# Editing a minibinder against a HicB-like antitoxin domain protein

The target was the HicB-like antitoxin of toxin-antitoxin system domain-containing protein from Dethiobacter alkaliphilus.

Target sequence: MKEEFRLIYPAVCYVKEDSIRVEFPDLPGLVSVCNENNLTKAVLQAQAELMLHVANLLDGNDLIPEPTPINRVRYQQPKDGEIVTMVNLEITPLAATPV

Starting binder: SEVEEFLNSLPEDDRELAEEILKEVGPDFKAYEGRSIFEGEEVLNLLIKYPEGAIVIFFFPDGTVIIIFPH

Folding the sequences together gives this model.
Amino acid sequence: MKEEFRLIYPAVCYVKEDSIRVEFPDLPGLVSVCNENNLTKAVLQAQAELMLHVANLLDGNDLIPEPTPINRVRYQQPKDGEIVTMVNLEITPLAATPV
Amino acid sequence: SEVEEFLNSLPEDDRELAEEILKEVGPDFKAYEGRSIFEGEEVLNLLIKYPEGAIVIFFFPDGTVIIIFPH
């Protein structure tokens, strides 16, 4: 039976005049920077970087951090330019070679 | 292959784009299928890892395709 990974990570977006930085509280060191003030593009870039990060963890047989549900994130008072959102991902390796 | 099955699940234009990208990255790649919810829509993801880097392709239900090169 194929095992699916469904991951939903909170993300904090720091919006600046000409860029948006996205961080994941559960994944220290995973940082995505979008070089334009466009939240949609910034979140998509962060999602792509999350996907690569998780794929690398799977390849290394490393622990995948347990996501914190957004309603349990104590990000109670976002400052100006901070947005908390959810980034979700189901990911499965694909066999490229015919068997 | 699972890669071929994923590609064949895409609309023809999306499949052709993904096939062209795979041709350009070369035969030494590893692929991952993904799904995500973005602004209320289910989006298919394809991650391609190869020796020189990685590419993520987002396939939106409305036919929009977005290509990201993660770091």

Nothing here was measured, and every structure and outcome is a computed prediction.

## E39R

Replacing the binder's E39 with arginine ranked far lower than the starting design, which remained the reference. The glutamate sat in a loop and hydrogen-bonded to target T40. With arginine, the complex could not be modelled reliably, so there were no new contacts to compare. The edit both reversed the charge and lengthened the side chain, and this design could not show whether either was responsible.

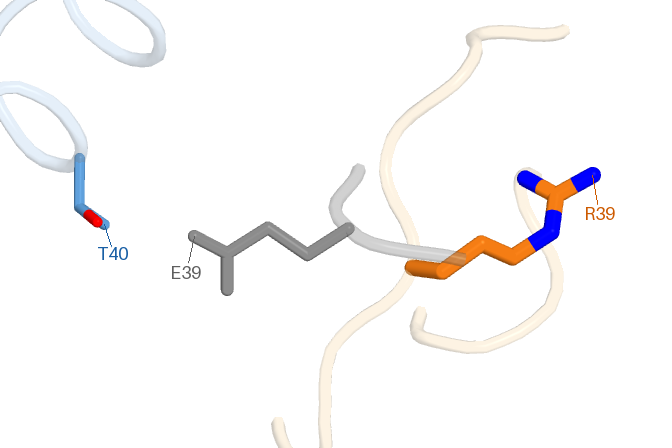
E39R laid onto the earlier pose near target T40, with the old side chain in gray, the new one in orange and target residues in blue. The close-ups each come from a single predicted structure, whose polar contacts are dashed; a bond that most other predictions lack is treated as absent in the text.

## E33F

E33F, in the binder's first strand, was predicted to be neutral and was not kept. Both residues made a backbone hydrogen bond with target T92 and rested against L94. Strand pairing uses main-chain atoms, which probably explains why such different side chains served equally well. Nearby, binder R35 gained a salt bridge with target E90, while binder Y32 lost contact with T92.

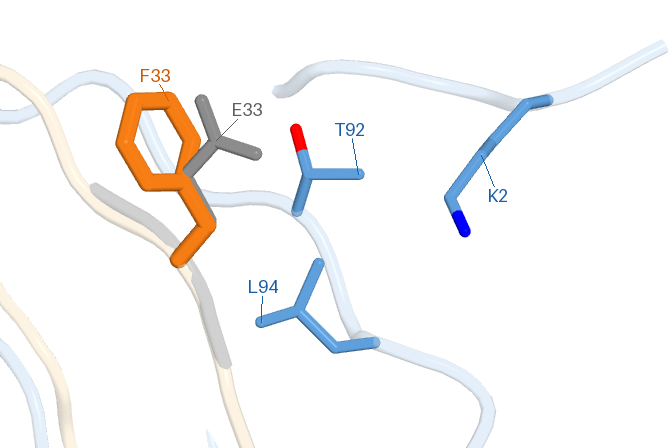
E33F with target K2, T92 and L94.

## I68E

The design carrying I68E, in the fourth strand, came out ahead in the prediction and became the reference. Isoleucine had packed against Q45 and A48 on the target's helix, and glutamate did the same. Elsewhere, binder V56 picked up a contact with target M51.

Glutamate can pack through its methylene groups while presenting a polar tip to water, which may suit a spot beside a glutamine. No new hydrogen bond or salt bridge appeared, however, so the contacts explained the gain only in part.

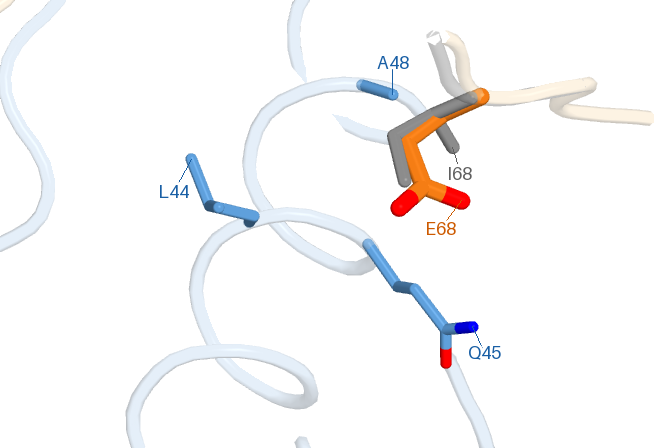
I68E with target L44, Q45 and A48.

## H71R

Changing the binder's last residue from histidine to arginine left the ranking about level, and the I68E reference stayed. H71 had a hydrogen bond involving the backbone with target E49, whereas R71 only grazed E49 and L52. An arginine near a glutamate might suggest a salt bridge, but none formed. Chain ends are often mobile, which could be why the lost bond mattered little.

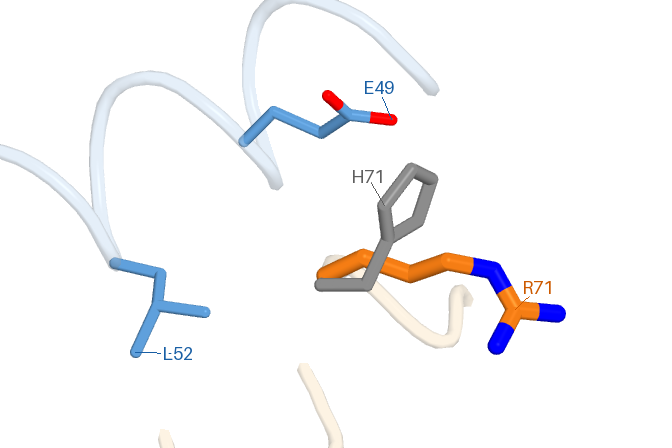
H71R with target E49 and L52.

## E39M

E39M performed about as well as the reference in silico and was not adopted. Methionine gave up the hydrogen bond to target T40 and made only marginal contact with it. Neither that bond nor the negative charge therefore seemed essential, and their loss alone could not account for the arginine result.

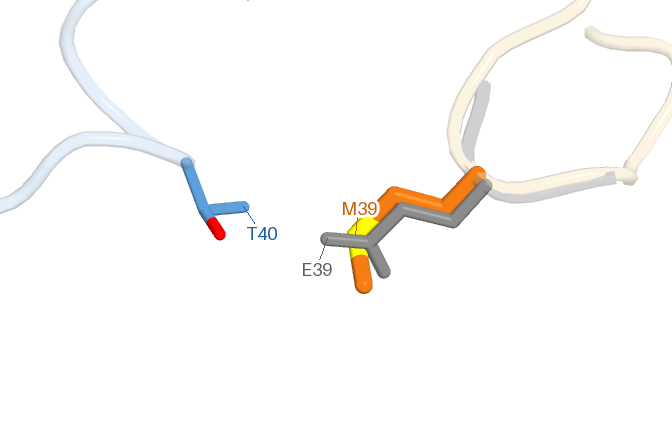
E39M beside target T40.

## R35M

The prediction was neutral for R35M, in the first strand, so R35 stayed. Methionine preserved both the backbone hydrogen bond with target E90 and the packing against it. A long, flexible side chain apparently did this job without needing a positive charge, even next to an acidic residue.

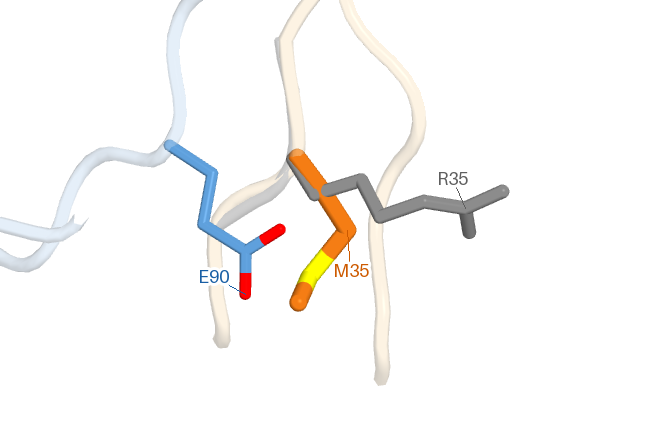
R35M beside target E90.

## L46K

L46K, in the second strand, underperformed in silico and was dropped. Leucine had only brushed target L94, and lysine only brushed M51. The clearer changes were at the binder's N-terminus, where S1 lost contact with target A96, and E2 lost its packing on L94 and its backbone hydrogen bond with A95.

With so little direct contact at position 46, the effect may have been indirect. A charge in place of leucine could have disturbed the binder's own packing and the placement of its first helix.

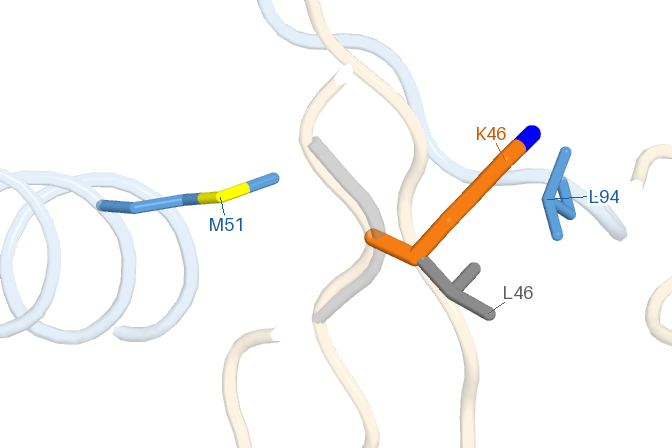
L46K with target M51 and L94.

## F60V

Shrinking F60 to valine in the third strand ranked about the same, and the reference was unchanged. The ring had lain against target L44, while valine made no lasting contact with the target. Binder F38 also lost its contact with target V43, and binder E39 its hydrogen bond to T40. Binder S36 gained packing on target Q47, and binder E42 came close to the like-charged target E90. The ring seemed dispensable, perhaps because binder F38 and F58 still covered L44.

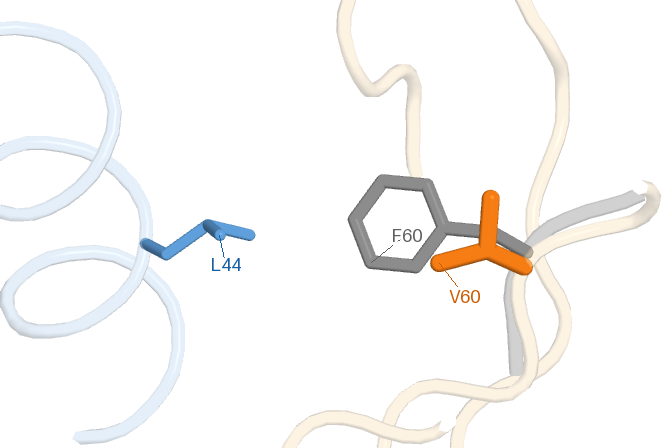
F60V beside target L44.

## I37D

I37D, in the first strand, was predicted to be neutral and was not carried forward. Aspartate lost the isoleucine's packing against target N88 but retained the hydrogen bond involving the backbone. As at positions 33 and 35, side-chain identity appeared to count for little in this pose.

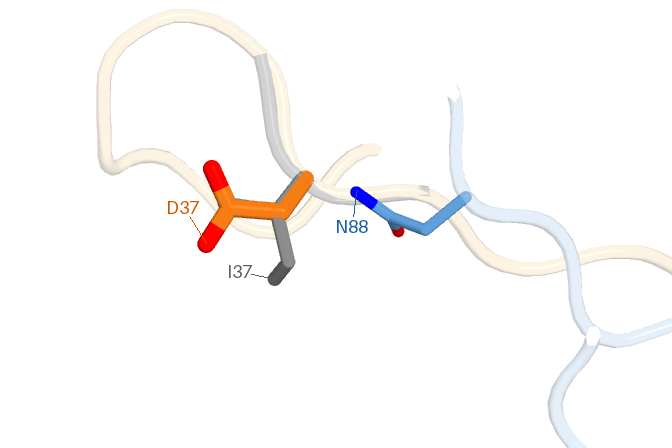
I37D beside target N88.

## E39T

Threonine at binder position 39 came out far behind in the prediction and was discarded. The reference had a hydrogen bond from E39 to target T40, while the variant yielded no trustworthy binding pose.

Methionine had lost that bond without penalty, so the contacts did not explain the result. Glutamate and methionine are unbranched near the backbone and similar in length, whereas threonine is short and β-branched and arginine is longer and positive. The loop may be sensitive to such differences, but that is only an inference.

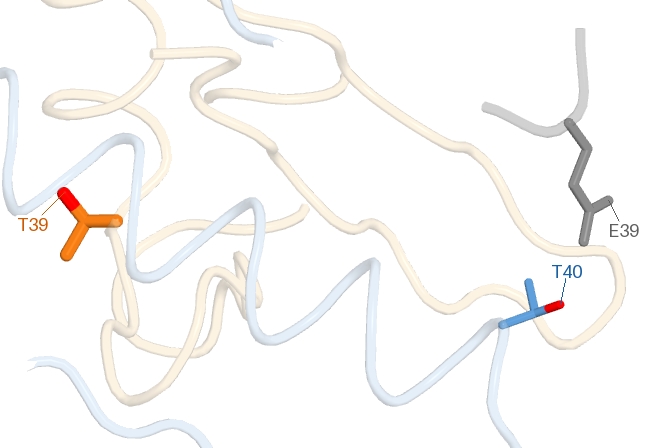
E39T laid onto the earlier pose near target T40.

## G34F

G34F, in the first strand, outperformed the reference in silico and replaced it, with I68E retained. Glycine had made only faint contact with target M51, E90 and I91. Phenylalanine packed against M51, I91, T92 and P93, bridging the target's helix and strand. Covering this largely hydrophobic patch plausibly contributed to the gain, and a strand also generally accommodates phenylalanine better than glycine.

The pose shifted too, and the paired strands changed register. Binder E33 now made backbone hydrogen bonds with target L94 and A95, binder R35 with T92, and binder I37 with E90. Binder Y32 gained packing on target D59, while binder S1 and E2 lost their earlier contacts with L94, A95 and A96. The benefit thus belonged to the whole rearrangement that came with the ring.

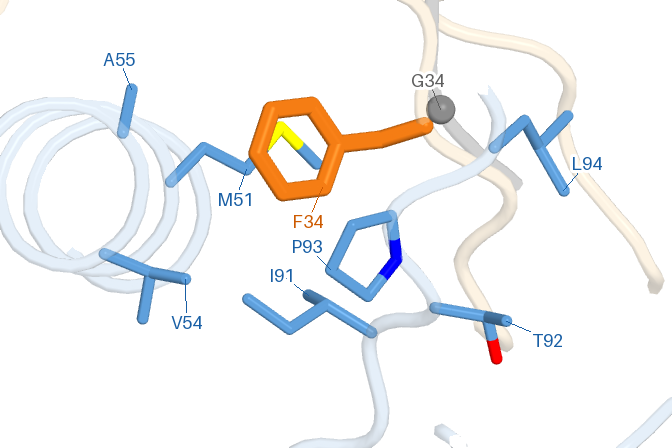
G34F, with the old binder laid onto the new pose, among target M51, V54, A55, I91, T92, P93 and L94.

## E2V

E2V, in the first helix, ranked neither higher nor lower than the I68E+G34F reference and was left out. In the shifted pose, glutamate only skimmed target A96 and T97. Valine packed on A95, and binder A31 gained a backbone-mediated hydrogen bond to target T97. These additions were probably too peripheral to matter.

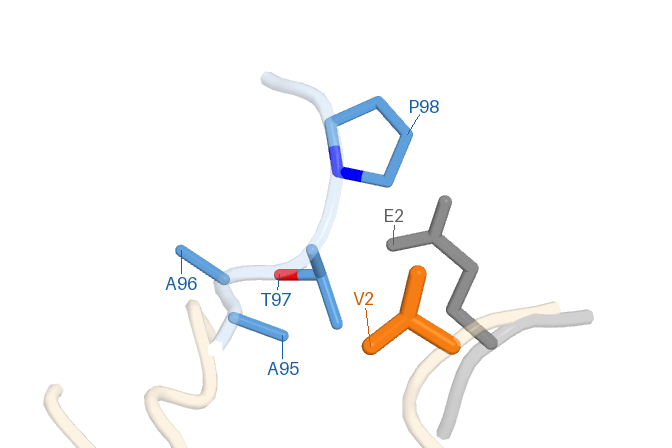
E2V with target A95, A96, T97 and P98.

## S36R

S36R, in the first strand, was predicted to be strongly deleterious and was rejected. Serine had tucked against target I91, whereas arginine lay against Q47 and E90. Binder I37 lost its hydrogen bond to target Q47 and its backbone-to-backbone pairing with E90, although it gained a different hydrogen bond to E90. Binder F38 lost contact with target T40, and binder L47 gained contact with M51.

Position 36 lay on the same face of the strand as F34, toward the target. Arginine was probably too large for the space and disrupted the neighbouring strand pairing.

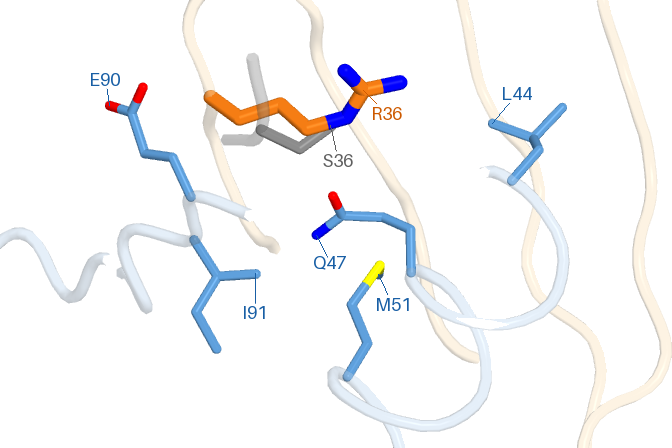
S36R with target L44, Q47, M51, E90 and I91.

## E33Q

Removing the charge at binder position 33 with E33Q made no real difference in the prediction, so glutamate stayed. The backbone hydrogen bonds with target L94 and A95 persisted, and the packing moved from L94 to A95. Like E33F in the earlier pose, this suggested that the position worked mainly through its main chain.

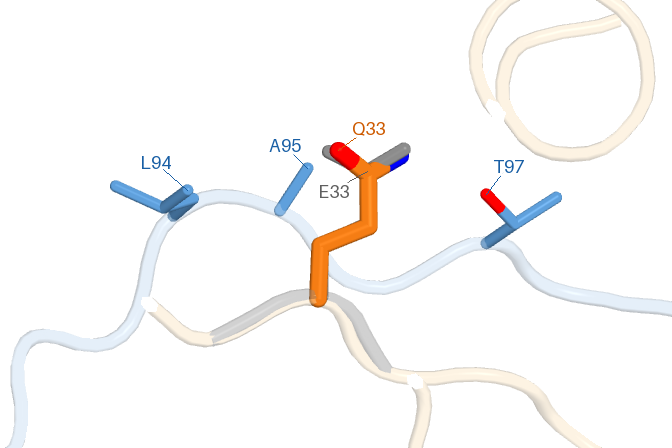
E33Q with target L94, A95 and T97.

## E2P

E2P came out level with the reference and was not kept. Glutamate's slight contact with target A96 and T97 gave way to an equally slight one between proline and A95. Proline is often tolerated at the start of a helix, and this position seemed to contribute little in the shifted pose.

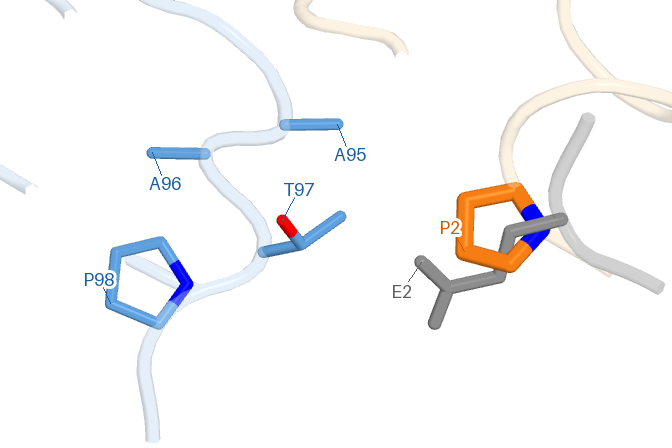
E2P with target A95, A96, T97 and P98.

## K49L

For K49L, in the second strand, the predicted effect was neutral, and the reference stood. Lysine had packed on target L52, hydrogen-bonded to N56 and formed a salt bridge with D59. Leucine kept only the L52 contact. Binder Y32 also lost its hydrogen bond and packing with target D59, and binder L47 its contact with L52.

It was surprising that so much could go without a penalty. Exposed polar interactions compete with water and often yield little net benefit, which may have been the case here.

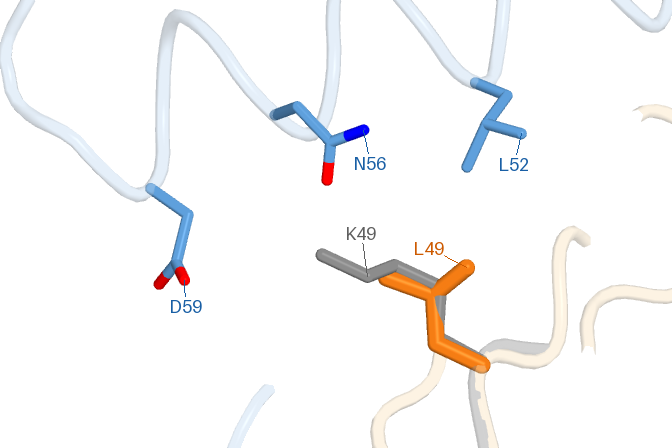
K49L with target L52, N56 and D59.

## What the predictions favor for this target

The best design was I68E+G34F, which ranked far higher than the start and had a confidently predicted interface.

Final binder: SEVEEFLNSLPEDDRELAEEILKEVGPDFKAYEFRSIFEGEEVLNLLIKYPEGAIVIFFFPDGTVIIEFPH

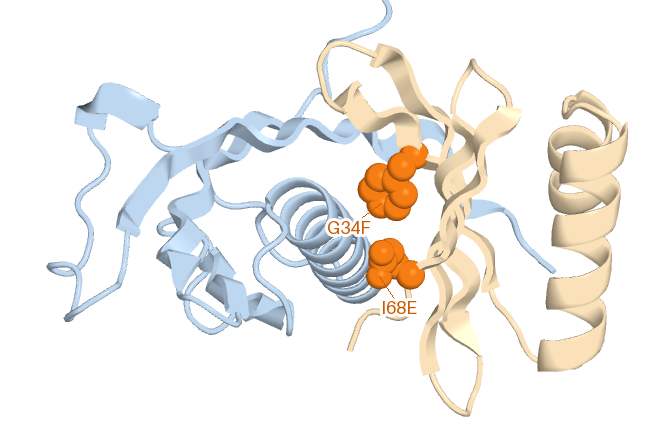
The final complex, with the target in pale blue, the binder in pale orange and the I68E and G34F side chains as orange spheres.

The predictions favored a binder whose edge strand paired with the target's E90–T97 stretch, through the backbones of binder A31, E33, R35 and I37. Side chains at 33, 35 and 37 were tolerant of the edits tried, although 35 and 37 were tested only before the pose shifted. On the strand's other face, the preferred pattern was a large hydrophobic residue at 34, reaching target M51 and I91, beside a small residue at 36.

The rest of the modelled interface covered the target's helix, mostly with nonpolar side chains. Binder F38 and F58 met target L44, binder V56 met A48 and M51, and binder L47, A54 and P70 met L52. These binder positions were not edited, so their importance is inferred from contacts alone. Near target Q45, glutamate was favored over isoleucine at binder position 68. Binder positions 2, 60 and 71 and the polar contacts of K49 appeared less important.

The predictions argued against arginine at 36, lysine at 46, and arginine or threonine at 39, where glutamate and methionine were both acceptable.